The target is a predicted nuclease of the RNase H fold, HicB family, from Eubacteriales, possibly a single domain of it.

Target sequence: MSVLRKQINKSLNSLPEDKLQIIYNHIKAIELSTPVTRRYNVLLEWNDDDDAGFTVTVPSLPGCISQGDTRDEALDNIKEAIECYLQANVIYGENIPDSDKYLGINWVEVTV

Starting minibinder sequence: RKSKSRRRRVKEAAKRQKEMKKLVKLYKELLQTGADDEEKEEFAKEILNFRDLPIDEQEDVVDELEELIKEVKER

Backbone model:
């Protein structure tokens, strides 16, 4: 552990809670301004009922979901939803999940 | 039946993501404003359990934080 890191830790231990919140906000500002690239597989499902359109989910990001009338719109929306999901993880001090390995899903028709 | 229940869950999740998106934007704005320590601490208290709130309460929190940010920017 570096001398600077030891000194920062010592100072943090002596601060009252309201001052720690100020420090936390500064750390989050730095983290949110640091670019991070991640890749996640998404699942597109077409719905042909009254609300016809695409629903998109992200298996690696539970609860991350979007919709769109077209495939392109739905992909744009899930990209924005993923960005927000990951920024929320940063704010709450949670890990940003690792990028997925590419997964290809294909449709094969057979008649027996 | 499963189709209707799944559609409702998808719509509810989309609403929650919309409110979370607003919260994230407001937090980033707060970090850029001249908000004082008390205002930042108040915002942090609202953020702490936001994800666990019912959707109508999330909407109320977002409305309150939007007003706080507006007031900070106006001075």
């Amino acid at each position: 552990m570096s001398v600077l890191r030891k000194q920062i830790n010592k100072s943090l231990n002596s601060l009252p809670e309201d001052k720690l919140q100020i420090i936390y906000n500064h750390i989050k500002a730095i983290e949110l301004s640091t670019p991070v690239t991640r890749r996640y597989n998404v699942l597109l499902e077409w719905n042909d009922d009254d609300d016809a359109g695409f629903t998109v989910t992200v298996p690696s990001l539970p609860g991350c979901i979007s919709q769109g009338d077209t495939r392109d719109e739905a992909l744009d929306n899930i990209k924005e939803a993923i960005e927000c999901y990951l920024q929320a993880n940063v704010i709450y001090g949670e890990n940003i999940p690792d990028s997925d390995k590419y997964l290809g899903i294909n449709w094969v028709e057979v008649t027996v | 039946r499963k189709s209707k229940s799944r559609r409702r869950r998808v719509k509810e999740a989309a609403k929650r993501q919309k409110e979370m998106k607003k919260l994230v934007k407001l937090y980033k704005e707060l970090l850029q404003t001249g908000a004082d320590d008390e205002e930042k601490e108040e915002f942090a208290k609202e953020i702490l359990n936001f994800r666990d709130l019912p959707i109508d309460e999330q909407e109320d929190v977002v409305d309150e934080l939007e007003e706080l940010i507006k007031e900070v920017k106006e001075r």

All structures and binding effects here come from computation, not measurement.

We begin in the binder's first helix, with leucine in place of Ala14. Versus the starting design, this candidate is probably the stronger binder. Alanine only grazes the target's Ile65, whereas leucine lies against Ile65, Ser66 and Gln67 in a target strand. The longer nonpolar side chain presumably covers surface that a methyl group cannot reach. This candidate becomes the current lead.

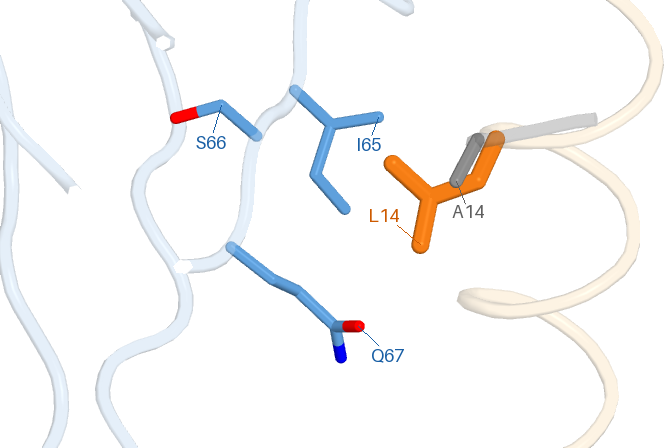
Leucine in place of Ala14 beside the target's Ile65, Ser66 and Gln67, with the old side chain gray, the new one orange and target residues blue. Dashes in these pictures mark polar contacts in a single prediction; the text counts only contacts that most of the models share.

With phenylalanine in place of Arg51, in the second helix, the binder is predicted to bind the target worse than the current lead does. Both side chains rest on the target's Tyr92, but arginine also hydrogen-bonds to Asn89 and forms a salt bridge with Glu94. A nonpolar ring can do neither, which suggests that this site rewards arginine's polar tip. Leu14 remains the only mutation kept.

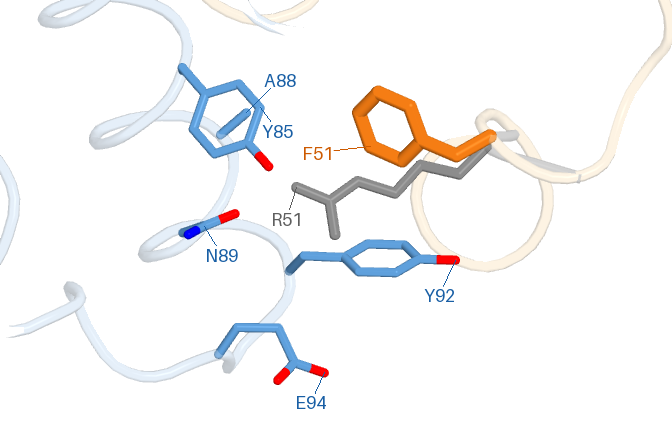
Phenylalanine in place of Arg51, with the target's Asn89, Tyr92 and Glu94.

For glycine in place of Lys21, in the first helix, predicted binding is steady. Lysine lies along the target's Glu80 and Cys84 and pairs with the charge of Glu80, while glycine retains only a faint contact with Cys84. Exposed salt bridges often contribute little, because water solvates the separated charges well, and that may apply here. The current lead is unchanged.

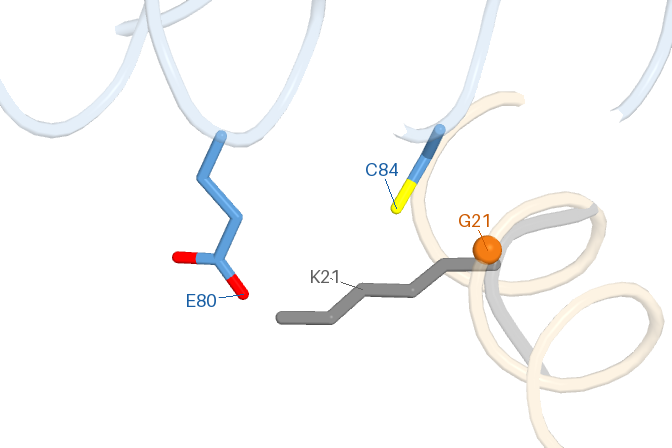
Glycine in place of Lys21, with the target's Glu80 and Cys84.

The short version for isoleucine in place of Asp37, in the second helix: likely worse binding. Aspartate sits against the target's Ile22, and isoleucine, although more hydrophobic, hardly reaches it. The binder's Ile47 also loses its backbone hydrogen bond to the target's Tyr92, so the helix may have shifted. We keep Asp37.

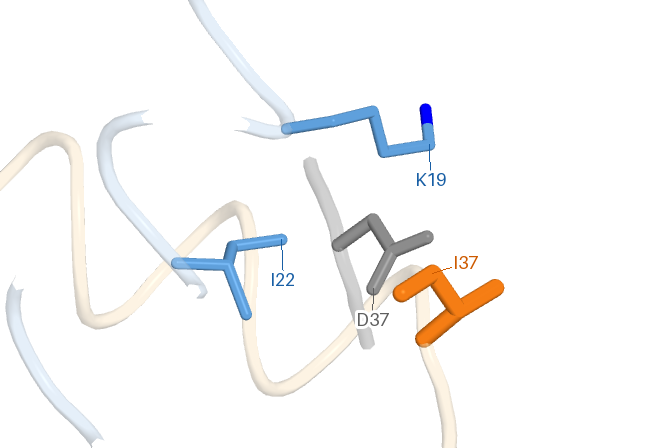
Isoleucine in place of Asp37, with the target's Lys19 and Ile22.

Versus the current lead, the candidate with glycine in place of Val24 is probably the weaker binder. From the first helix, valine nestles against Gln87, Ala88 and Ile91 on a target helix. Glycine just brushes Gln87 and Ile91. It plausibly leaves a gap in a snug patch, and its flexibility also tends to destabilize helices. Valine stays.

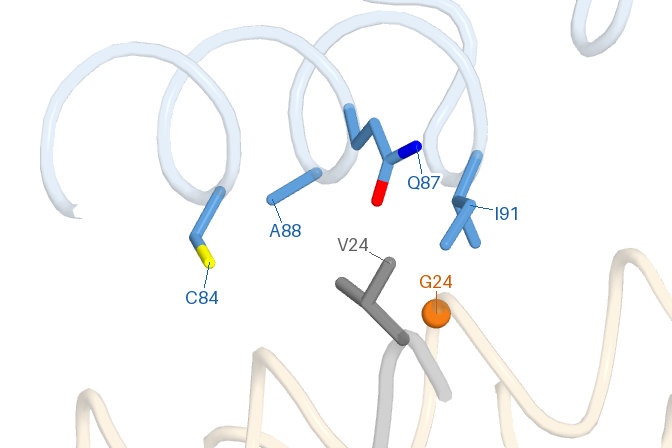
Glycine in place of Val24, with the target's Cys84, Gln87, Ala88 and Ile91.

If we put tyrosine in place of Ala13, in the first helix, the binder is expected to bind worse. Tyrosine turns alanine's marginal contact with the target's Ile65 into real packing, but the binder's Lys21 comes away from the target's Cys84. Perhaps the ring is accommodated at the expense of the fit farther along the helix. The mutation is dropped.

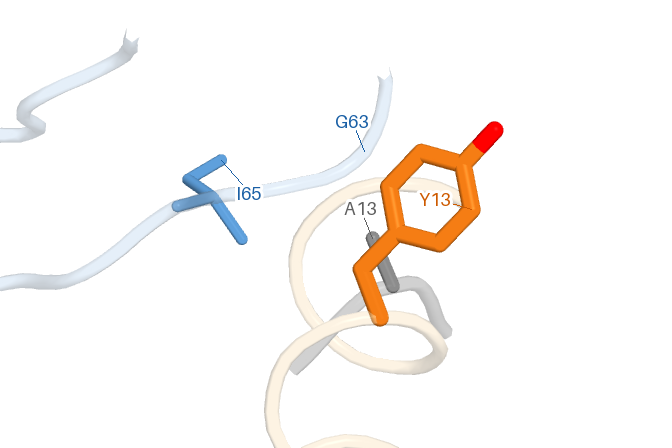
Tyrosine in place of Ala13, with the target's Gly63 and Ile65.

For phenylalanine in place of Val24, computed binding is lower. The ring keeps valine's partners on the target and adds Cys84 and Tyr92. Meanwhile the binder's Met20 leaves the target's Ala88, and its Lys21 leaves Cys84. Taken with the glycine candidate, this suggests a site with a preferred size, where a large side chain displaces its neighbors. The current lead keeps valine.

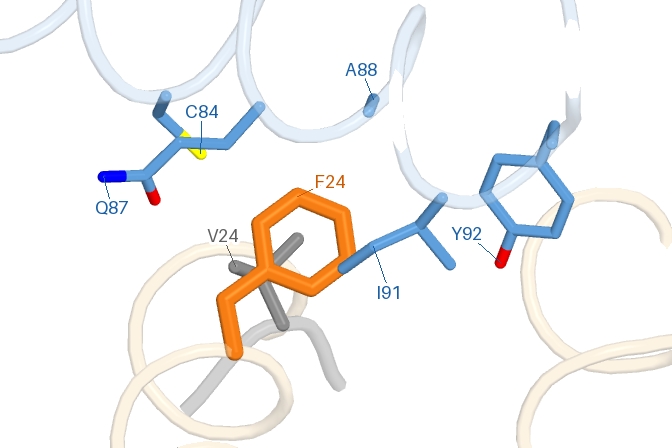
Phenylalanine in place of Val24, with the target's Cys84, Gln87, Ala88, Ile91 and Tyr92.

Histidine in place of Gln17, in the first helix, comes down to this: likely worse binding. Glutamine hydrogen-bonds to the backbone of the target's Ile65 and touches Ala81. Histidine gives up the bond and lies against Ala81 and Cys84. A rigid, polar ring may suit this largely nonpolar spot too poorly to repay the loss. Histidine is not carried forward.

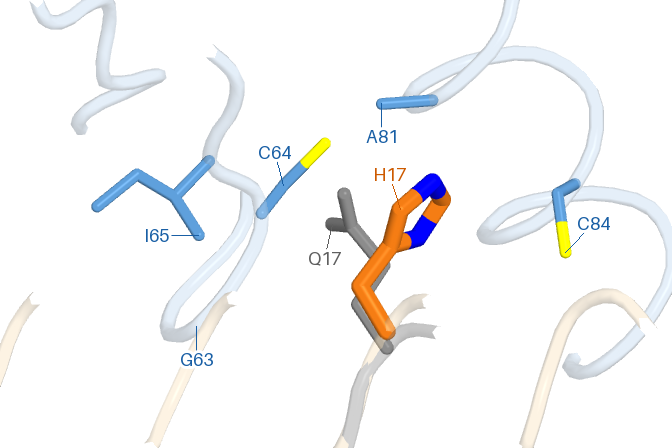
Histidine in place of Gln17, with the target's Ile65, Ala81 and Cys84.

With serine in place of Leu14, the candidate is probably a weaker binder than the current lead. Leucine's packing on the target's Ile65, Ser66 and Gln67 disappears, and serine finds no lasting partner. New contacts between the binder's Arg7 and the target's Asp51 apparently do not compensate. Alanine and serine thus both point to a need for nonpolar bulk here, and Leu14 stays.

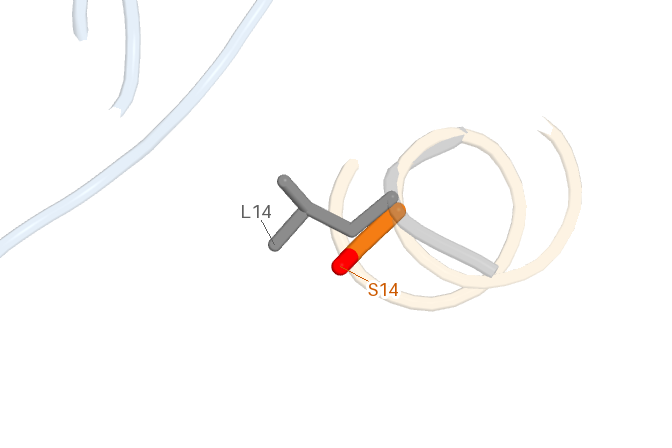
Serine in place of Leu14, with the old binder laid onto the new pose and no target residue close enough to draw.

Put valine in place of Leu31, late in the first helix, and the binder is predicted to bind worse. Leucine meets the target's Asn25, Lys28 and Ala29. Valine keeps Ala29 but trades the others for His26, and the binder's Glu41 ends up near the target's like-charged Asp18. The shorter, beta-branched side chain may seat this region less well. We retain leucine.

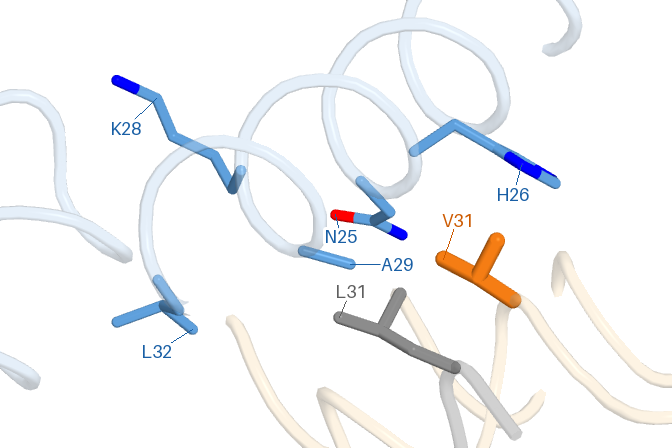
Valine in place of Leu31, with the target's Asn25, His26, Lys28 and Ala29.

For tryptophan in place of Lys40, in the second helix, predicted binding is much higher. Lysine scarcely touches the target's Asn25. Tryptophan lies against both Gln21 and Asn25, and the binder's Ile47 gains packing on the target's Tyr92. Note that polar residues can be packing partners too: a broad indole ring can cover their amide groups and aliphatic stems, which may explain the gain. The current lead now carries Leu14 and Trp40.

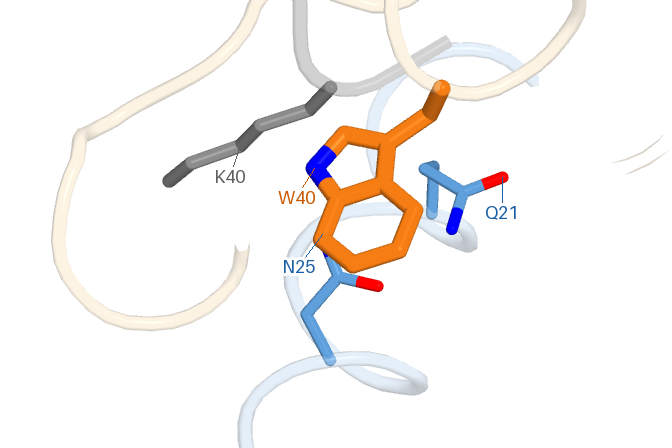
Tryptophan in place of Lys40, with the target's Gln21 and Asn25.

The short version for methionine in place of Gln17: likely better binding. Glutamine's hydrogen bond to the target's Ile65 backbone goes, along with its packing on that residue, while methionine keeps Ala81 and reaches Tyr85. Histidine lost the same bond, so what replaces it seems to matter. A flexible, nonpolar chain can plausibly settle against Tyr85 in a way histidine's ring does not. Met17 joins the current lead.

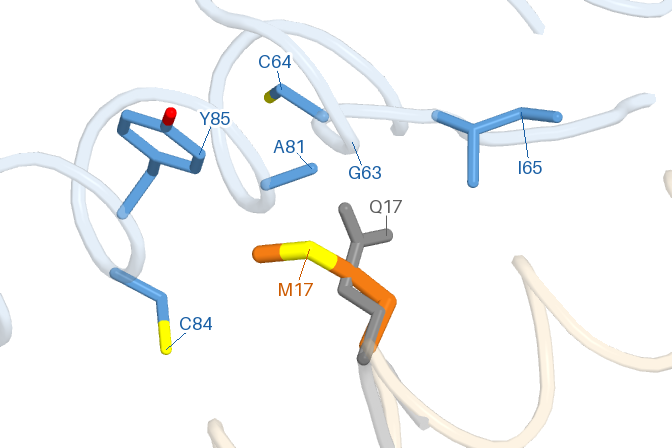
Methionine in place of Gln17, with the target's Ile65, Ala81 and Tyr85.

Against this updated lead, the candidate with phenylalanine in place of Lys21 is probably an equally good binder. Lysine now rests on the target's Ala81 and Cys84, and phenylalanine adds Glu80 to these. As with glycine, changing the contacts makes little difference, so the position appears tolerant. Lysine is left as it is.

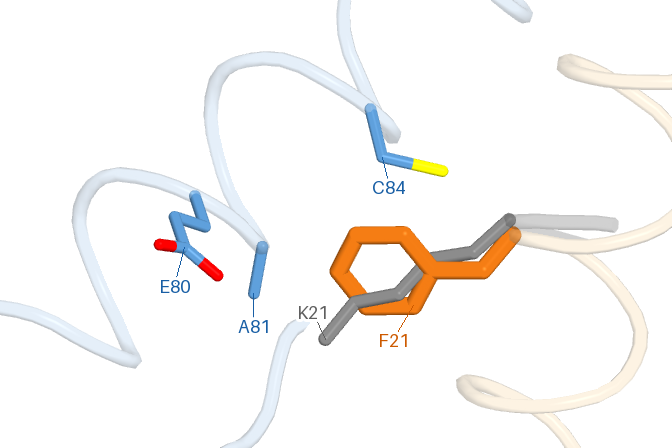
Phenylalanine in place of Lys21, with the target's Glu80, Ala81 and Cys84.

If the mutation is lysine in place of Arg51, the binder is expected to bind worse. Both residues pack on the target's Tyr92 and form a salt bridge with Glu94, so the contacts do not explain the result. Since phenylalanine also falls short, one inference is that the site favors arginine's guanidinium group, which is both flat and charged. Arginine stays.

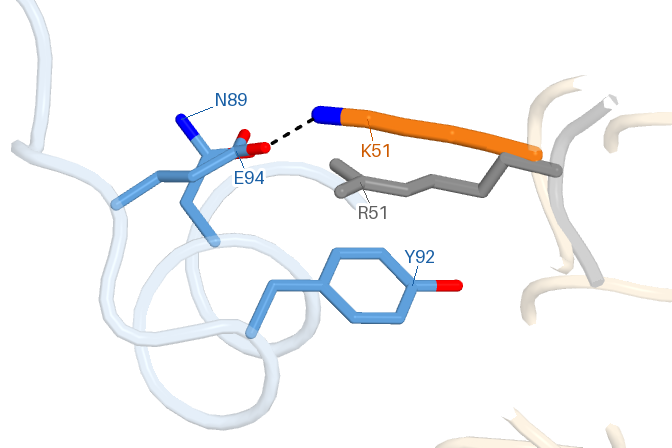
Lysine in place of Arg51, with the target's Asn89, Tyr92 and Glu94.

For phenylalanine in place of Leu23, in the first helix, modelled binding is much lower. Neither side chain does more than graze the target's Tyr92. The telling change may lie elsewhere, as the binder's Trp40 loses contact with the target's Gln21. Possibly the ring disturbs how the binder's helices fit together, and with that the placement of the tryptophan. The current lead keeps Leu23.

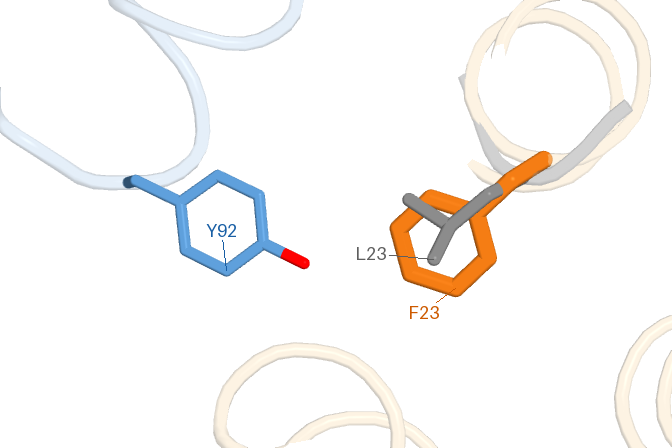
Phenylalanine in place of Leu23, with the target's Tyr92.

In brief, for lysine in place of Val10, early in the first helix: likely no change. Valine rests on the target's Ile65, whereas lysine hydrogen-bonds to Asn47 and lies against Thr55. One set of contacts seems to substitute for the other at little net cost. We continue with valine.

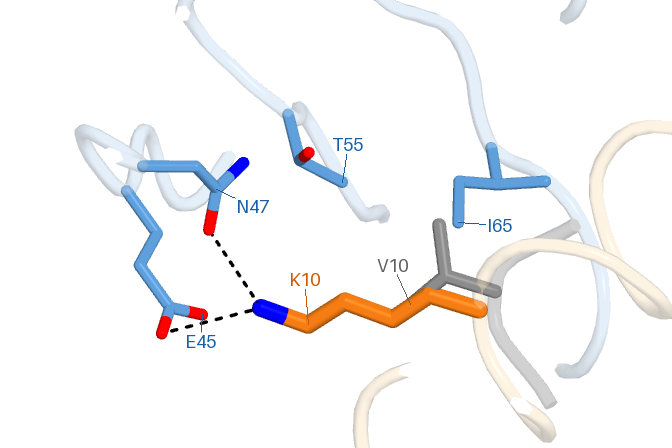
Lysine in place of Val10, with the target's Asn47, Thr55 and Ile65.

With lysine in place of Arg7, one turn nearer the N-terminus, the candidate probably binds as well as the current lead. Arginine only skims Asp49 and Asp50 in an acidic target loop, while lysine makes a salt bridge with Asp49. Either positive charge presumably suits this loop, and a particular ion pair adds little. Arg7 remains.

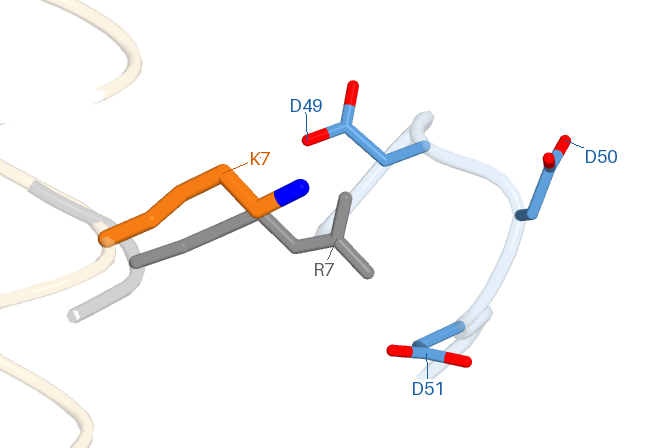
Lysine in place of Arg7, with the target's Asp49, Asp50 and Asp51.

If glycine goes in place of Lys21 again, now alongside Met17 and Trp40, the binder is predicted to bind equally well. Packing on the target's Ala81 and Cys84 dwindles to a light touch on Cys84, and the binder's Val10 leaves the target's Ile65. The agreement across both backgrounds suggests that side chain 21 contributes little. The current lead stands.

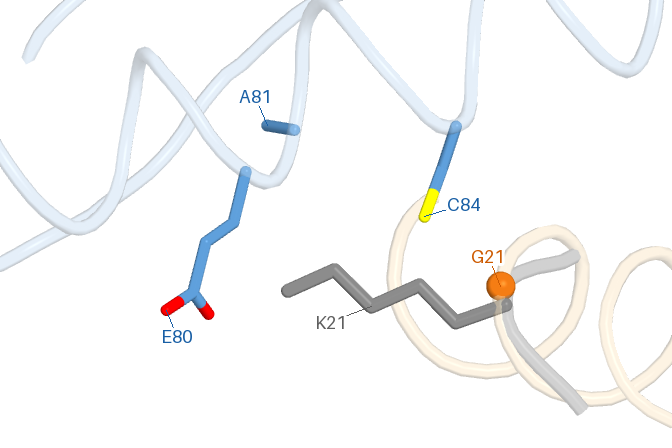
Glycine in place of Lys21, with the target's Glu80, Ala81 and Cys84.

For tyrosine in place of Leu23, predicted binding is far lower. Tyrosine does pack on the target's Tyr92, which leucine hardly touches. However, the binder's Trp40 again loses the target's Gln21, its Val10 loses Ile65, and its Ile47 loses the backbone hydrogen bond to Tyr92. As with phenylalanine, an aromatic ring here seems to unsettle the wider interface. The mutation is not kept.

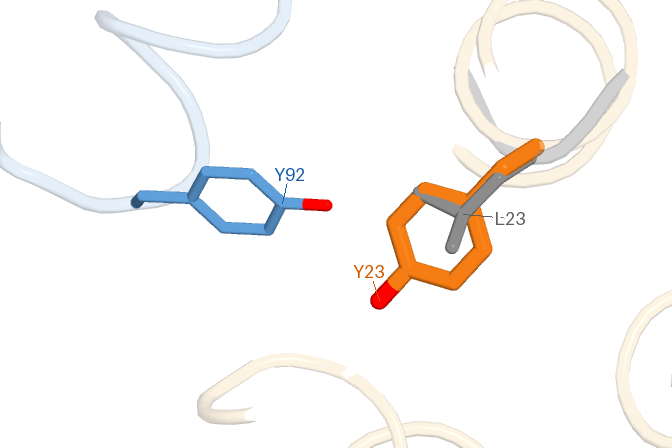
Tyrosine in place of Leu23, with the target's Tyr92.

The best design overall has leucine in place of Ala14, methionine in place of Gln17 and tryptophan in place of Lys40. It is predicted to bind far better than the starting design, and its interface is modelled with confidence.

Final sequence: RKSKSRRRRVKEALKRMKEMKKLVKLYKELLQTGADDEEWEEFAKEILNFRDLPIDEQEDVVDELEELIKEVKER

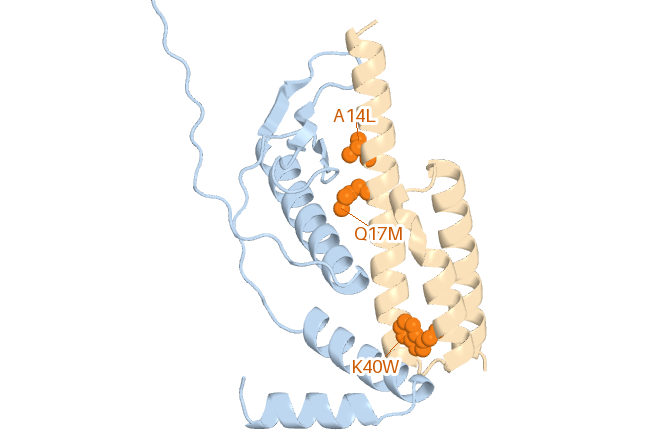
The whole final complex, with the target pale blue, the binder pale orange and the side chains that differ from the start shown as orange spheres.

What does this target want from a binder? The predictions favor well-fitted nonpolar side chains along the first helix: leucine at 14 against the target's Ile65 to Gln67, flexible methionine at 17 against Ala81 and Tyr85, compact valine at 24 against Gln87, Ala88 and Ile91, and leucine at 31 against Asn25 and Ala29. On the second helix, they favor tryptophan at 40 over the target's Gln21 and Asn25, the largest predicted gain, and arginine at 51 beside Tyr92 and Glu94. The binder's Met20, Tyr27 and Ile47 also sit in the interface but are untested, while positions 7, 10 and 21 tolerate the substitutions tried.

The predictions argue most strongly against aromatic rings at binder position 23. They also disfavor bulky rings at 13 and 24, histidine at 17, isoleucine at 37, phenylalanine or lysine at 51, and smaller side chains at 14, 24 and 31. Overall, they favor extra bulk where it covers open target surface and leaves the rest of the interface in place.